An isoleucine one place from the end of the chain marked this site on SdhE, the FAD assembly factor from Kangiella. It lay between two lysines, beside a largely nonpolar helical surface with acidic residues along one edge. The structures and outcomes described here were all computed rather than measured, so read every effect on binding as a prediction.

Target sequence: MTDEQLKKLHWASRRGMLELDVVLIPYLEEEACQFDDAKSAEYATFLEQDDPDLYAWIMGYETPKPEFEGFVIAIKEFINKKIK

Starting minibinder, 77 residues: MSSLIESLLERIIYAAVNGEDYERVIDMILFIVENPKFKKALKKFKPKIKEKKDSMNPDELYKYLSKEAKEIIKELN

That isoleucine, Ile83, was surrounded by the binder's Leu4, Ile5, Val33 and Phe38. The binder's first helix also covered target Val22, while its second ran across target Leu18, Glu19, Tyr55 and Met59. The loop after the second helix met target Asn80 and Lys84. Each variant was made from, and compared with, the best design so far, its parent.

Swapping binder Glu34 to Asp and Asn35 to Gln was predicted to weaken binding. In the parent, Glu34 made a backbone hydrogen bond with target Asn80, and Asn35 bonded to the backbone of target Lys84. The variant could not be placed reliably on the target. Both swaps preserved chemistry while changing length, so reach may have mattered in this loop, but neither could be blamed alone.

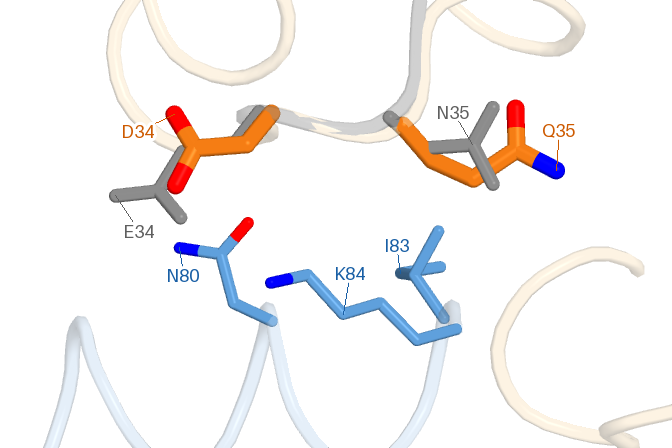
Binder Glu34 to Asp and Asn35 to Gln, with old side chains in gray, new ones in orange, and target Asn80, Ile83 and Lys84 in blue. Here and below, any dashes link polar atoms that lie close in one sampled model; the discussion ignores those that don't recur across predictions.

With Leu8 to Phe, in the binder's first helix, the modelled interaction got stronger. Leucine had touched only target Val22, whereas the ring also reached Ile79 and Ile83. The larger side chain probably helped by bridging nonpolar groups from two separate stretches of the target. This variant became the parent.

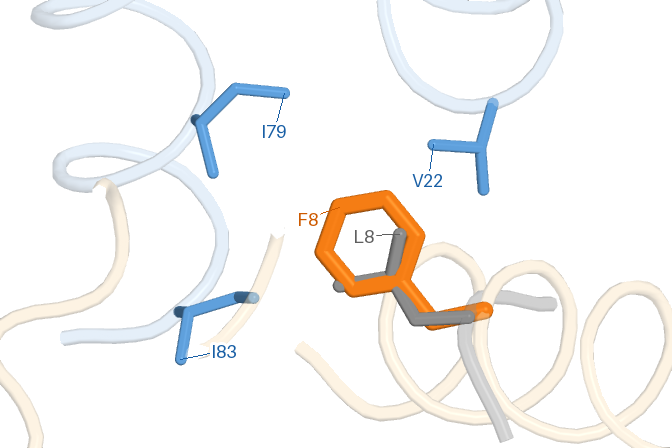
Binder Leu8 to Phe, with target Val22, Ile79 and Ile83.

Changing Phe31 to Val in the binder's second helix was predicted to be helpful, and the swap was kept. Both side chains rested against target Met59, so the contacts did not explain the gain. A compact hydrophobic group may simply have been easier to fit there.

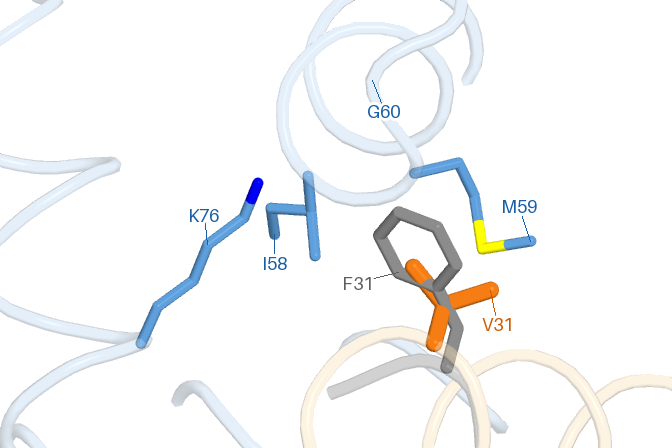
Binder Phe31 to Val, with target Ile58, Met59, Gly60 and Lys76.

When binder Ser2 to Gly was paired with Arg24 to Asn, computed binding went down sharply. Glycine lost the serine's hydrogen bond to the backbone of target Lys82. Asparagine replaced the arginine's salt bridge to target Glu19 with a hydrogen bond and no longer reached Tyr55. Binder Val25 also left Glu19, although binder Tyr14 and Glu20 settled against target Leu18. Losing the charge pair was a plausible cause, but glycine could also have loosened the start of the first helix.

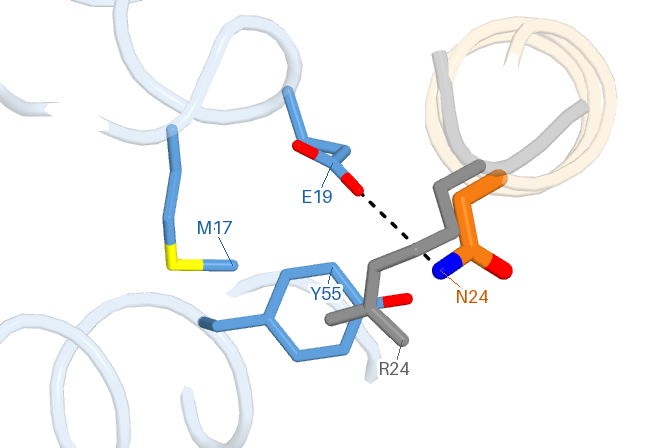
Binder Arg24 to Asn, with target Met17, Glu19 and Tyr55.

Val33 to Thr with Glu34 to Trp, both in the binder's loop, was predicted to be very harmful. Valine had lain against target Ile83 and glutamate against Asn80, but the variant gave no trustworthy bound arrangement. Either a hydroxyl in a nonpolar contact or a bulky indole in the loop could have been responsible.

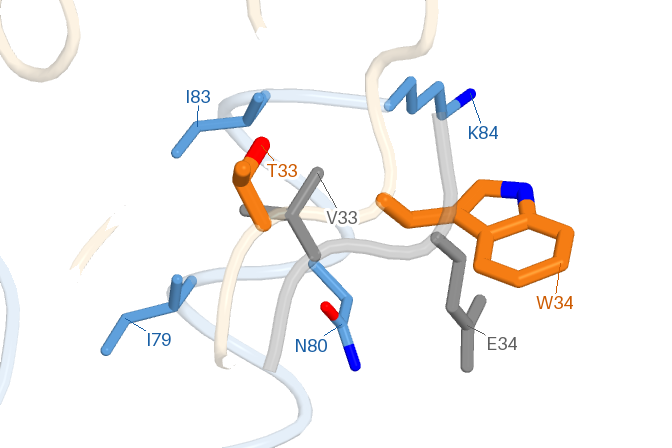
Binder Val33 to Thr and Glu34 to Trp, with target Ile79, Asn80, Ile83 and Lys84.

The binder swaps Glu20 to Arg and Asn35 to Ser were together predicted to strengthen binding, and both were carried forward. Arginine lay against target Leu18, which glutamate had only grazed. Serine kept a hydrogen bond to the backbone of target Lys84, gave up one to Ile83, and nestled against both residues. Removing a negative charge near the target's acidic edge may have helped, as may the smaller loop residue; their shares were not separated.

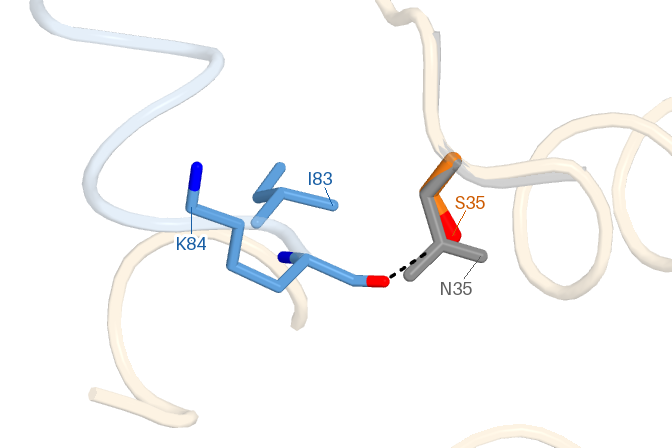
Binder Asn35 to Ser, with target Ile83 and Lys84.

Binder Glu34 to Arg left computed binding about the same, so the parent stood. Arginine retained the backbone hydrogen bond with target Asn80 and added a salt bridge to Glu77, while binder Ile29 lost touch with target Val22. Salt bridges open to water often bring little net benefit, which may have been the case here.

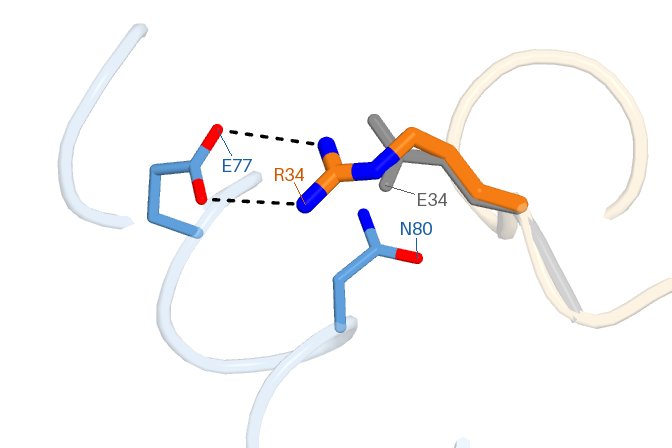
Binder Glu34 to Arg, with target Glu77 and Asn80.

The swap of Ile29 to Lys, in the binder's second helix, made the modelled interaction far weaker. Isoleucine had leaned on target Val22, and with lysine no dependable placement emerged. Since that contact had just been lost without evident cost, the likelier problem was putting a charge in nonpolar surroundings.

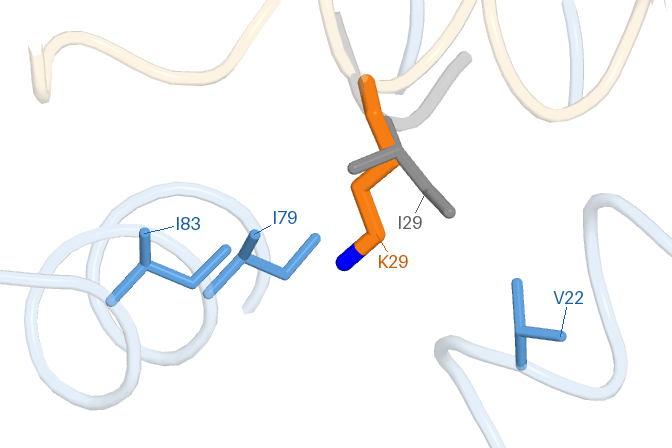
Binder Ile29 to Lys, with target Val22, Ile79 and Ile83.

Binder Arg20 to Ser was predicted to be harmless, though it offered no gain and was not kept. Serine only brushed target Leu18, where arginine had made fuller contact. This suggested that the earlier paired improvement owed more to removing binder Glu20, or to introducing Ser35, than to arginine itself.

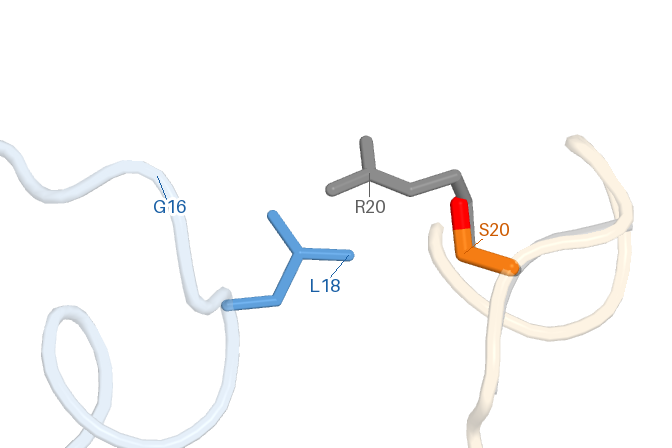
Binder Arg20 to Ser, with target Gly16 and Leu18.

With binder Ala15 to Gly and Val33 to Leu, computed binding went down. Position 15 still just skimmed target Leu18 and leucine still met Ile83, while binder Ile29 slipped off target Val22. These contacts gave no clear explanation. Glycine may have destabilized the first helix, or leucine may have fitted the loop less well.

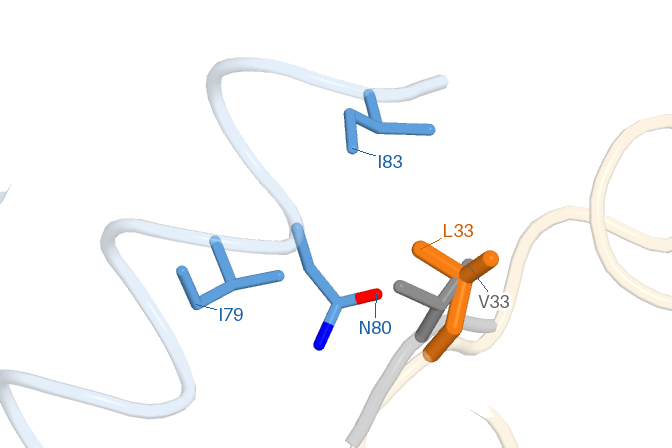
Binder Val33 to Leu, with target Ile79, Asn80 and Ile83.

Combining Val25 to Leu and Met28 to Phe in the binder's second helix made the modelled interaction stronger, and gave a new parent. Leucine stayed on target Leu18 and Glu19, left Val22, and gained a backbone hydrogen bond with Glu19. Phenylalanine took over methionine's place among target Glu19, Val23, Tyr55, Ile58 and Met59, perhaps filling it more snugly with a rigid ring. The gain belonged to the pair, and came even though binder Arg24, Ile29 and Ile32 drew away from target Tyr55, Val22 and Ile58, respectively.

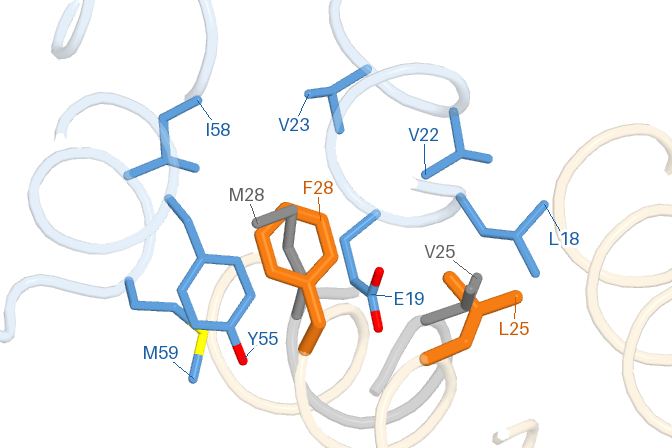
Binder Val25 to Leu and Met28 to Phe, with target Leu18, Glu19, Val22, Val23, Tyr55, Ile58 and Met59.

A variant carrying binder Leu4 to Phe and Glu34 to Met was predicted to weaken binding. The ring kept leucine's contacts with target Pro26, Ile79, Lys82 and Ile83 and added Phe78, while methionine engaged target Asn80 as glutamate had. Nothing in these contacts accounted for the decline, and touching more of the target was evidently no guarantee of improvement.

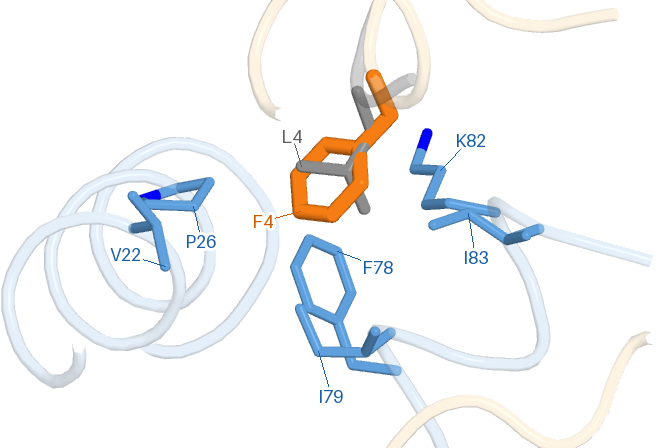
Binder Leu4 to Phe, with target Pro26, Phe78, Ile79, Lys82 and Ile83.

Ser3 to Pro and Lys50 to Glu, in the binder's first and third helices, left the modelled interaction essentially unchanged. Neither position engaged the target consistently before or after, though binder Ile32 picked up target Ile79. Proline was probably tolerated because it fell in the first turn of a helix, where its missing amide hydrogen matters little. The parent was retained.

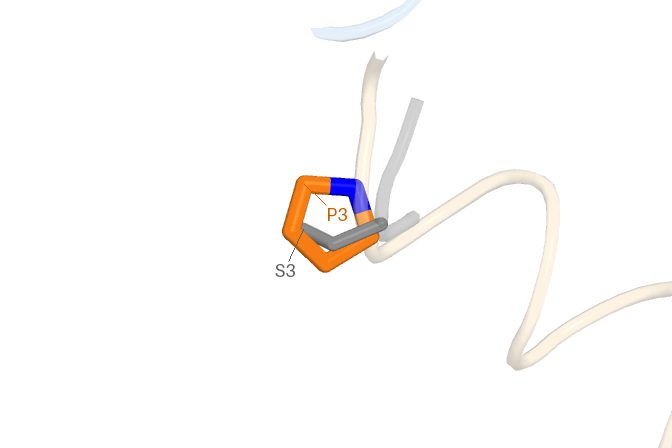
Binder Ser3 to Pro, with no target residue near enough to draw.

Binder Glu51 to Ala was predicted to be neutral and was not adopted. Neither side chain at this third-helix position had a lasting contact with the target, so there was apparently no interaction to lose.

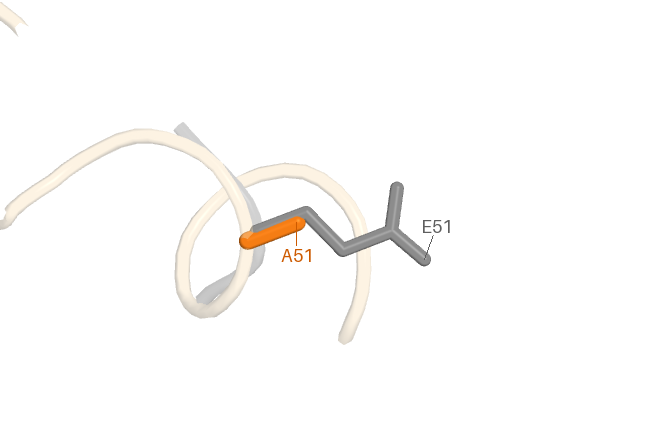
Binder Glu51 to Ala, with no target residue close by.

After Ser66 to Lys in the binder's fourth helix, computed binding held roughly steady, and the parent stayed. Like serine, lysine found no partner on the target, and its charge was presumably too remote to matter.

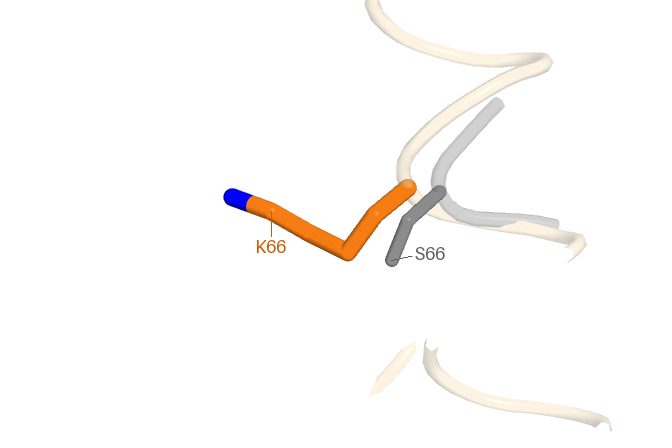
Binder Ser66 to Lys, with the target out of view.

Swapping binder Arg20 to Glu and Val31 to Glu was predicted to be harmful. Position 20 stayed on target Leu18 but lost the hydrogen bond that arginine made, in this parent, to the backbone of target Gly16. Position 31 now set an acidic side chain against nonpolar target Met59. New contacts from binder Phe28 to target Val22 and binder Ile32 to target Ile79 did not make up the difference. Either glutamate could have been costly, one through repulsion by the acidic edge and the other through partial burial.

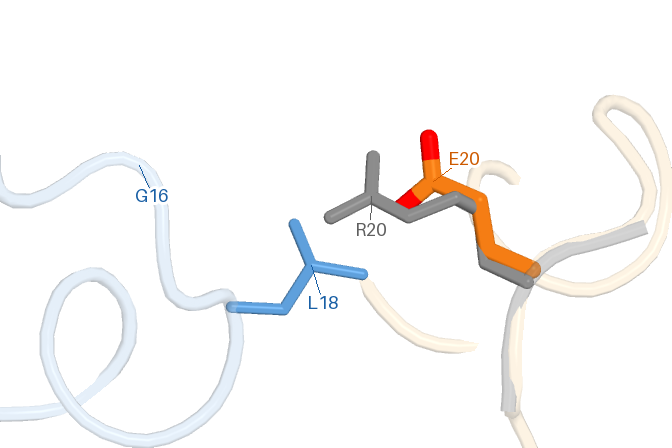
Binder Arg20 to Glu, with target Gly16 and Leu18.

Binder Leu9 to Phe made no appreciable difference to the modelled interaction and was set aside. Neither residue made a persistent contact with the target, although binder Ile32 again reached target Ile79. The same swap had helped at position 8, but one step along a helix turns a side chain by about a hundred degrees, probably enough to point this ring away from the site.

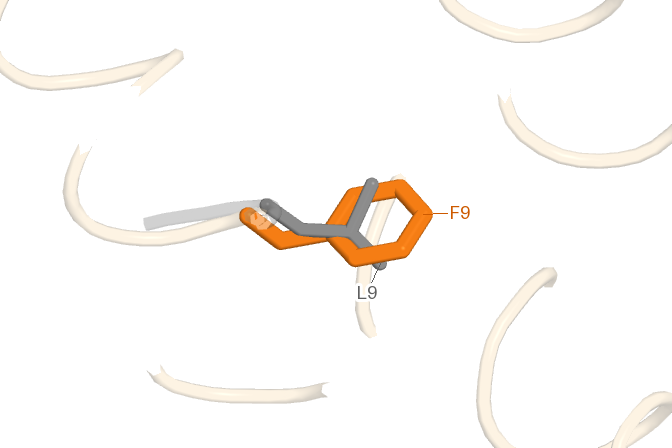
Binder Leu9 to Phe, with no target residue within range.

With Phe38 to Asp in the binder's third helix, computed binding fell steeply. The ring had covered target Ile83, whereas aspartate held on to nothing. Binder Leu4 and Ile5 also came off Ile83, and Leu4 traded target Lys82 for Phe78. Elsewhere, binder Ala15 gained target Leu18 and binder Leu25 gained target Val22. The spread of these changes suggested that Phe38 supported the whole hydrophobic enclosure around the target's tail.

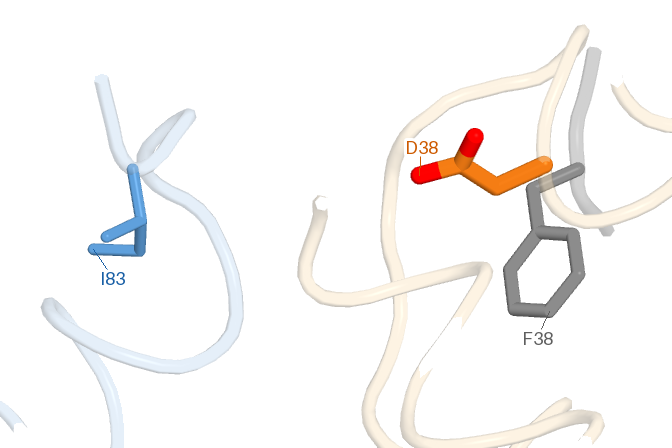
Binder Phe38 to Asp, with target Ile83.

Changing binder Phe28 to Asn was predicted to weaken binding greatly. Asparagine still touched target Glu19, Tyr55 and Met59, and even formed a hydrogen bond with Tyr55, but it fell short of Val23 and Ile58. Binder Ile32 gained contact with target Met59 and Ile79. Methionine and phenylalanine had both spanned this hollow, and a new polar bond was apparently a poor exchange for their nonpolar bulk.

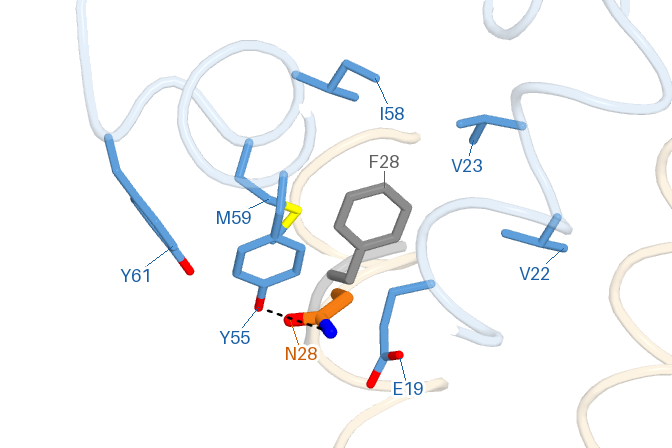
Binder Phe28 to Asn, with target Glu19, Val23, Tyr55, Ile58 and Met59.

The best design overall was the parent that arose from Val25 to Leu and Met28 to Phe, and it also carried Leu8 to Phe, Glu20 to Arg, Phe31 to Val and Asn35 to Ser. Its predicted binding was far stronger than that of the starting design, and its interface was modelled with confidence.

Final binder sequence: MSSLIESFLERIIYAAVNGRDYERLIDFILVIVESPKFKKALKKFKPKIKEKKDSMNPDELYKYLSKEAKEIIKELN

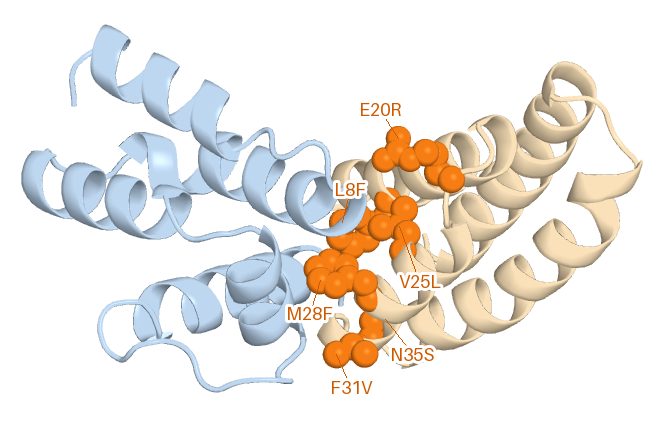
The whole final complex, with the target in pale blue, the binder in pale orange, and side chains that differ from the start as orange spheres.

The predictions favored a binder that covered two nonpolar regions of SdhE. Around target Ile83, they favored aromatic rings at binder positions 8 and 38, accompanied by aliphatic Leu4, Ile5 and Val33, with Phe8 bridging to target Val22 and Ile79. The hollow formed by target Val23, Tyr55, Ile58 and Met59 called for a large hydrophobic residue at binder position 28. The best combination tried had phenylalanine there, leucine at 25 and a compact valine at 31.

At the margins, the favored designs kept binder Arg24 paired with target Glu19, and a loop hydrogen-bonded to target Asn80 and Lys84 through the backbone at position 34 and a small serine at 35. Binder position 20 accepted arginine or serine, position 34 accepted glutamate or arginine, and swaps away from the interface changed little. The predictions argued most clearly against charged or small polar replacements at binder positions 28, 29 and 38. On the less certain evidence of paired swaps, they also discouraged glycine in the first helix, acidic residues at 20 and 31, and replacing Arg24 or Val33.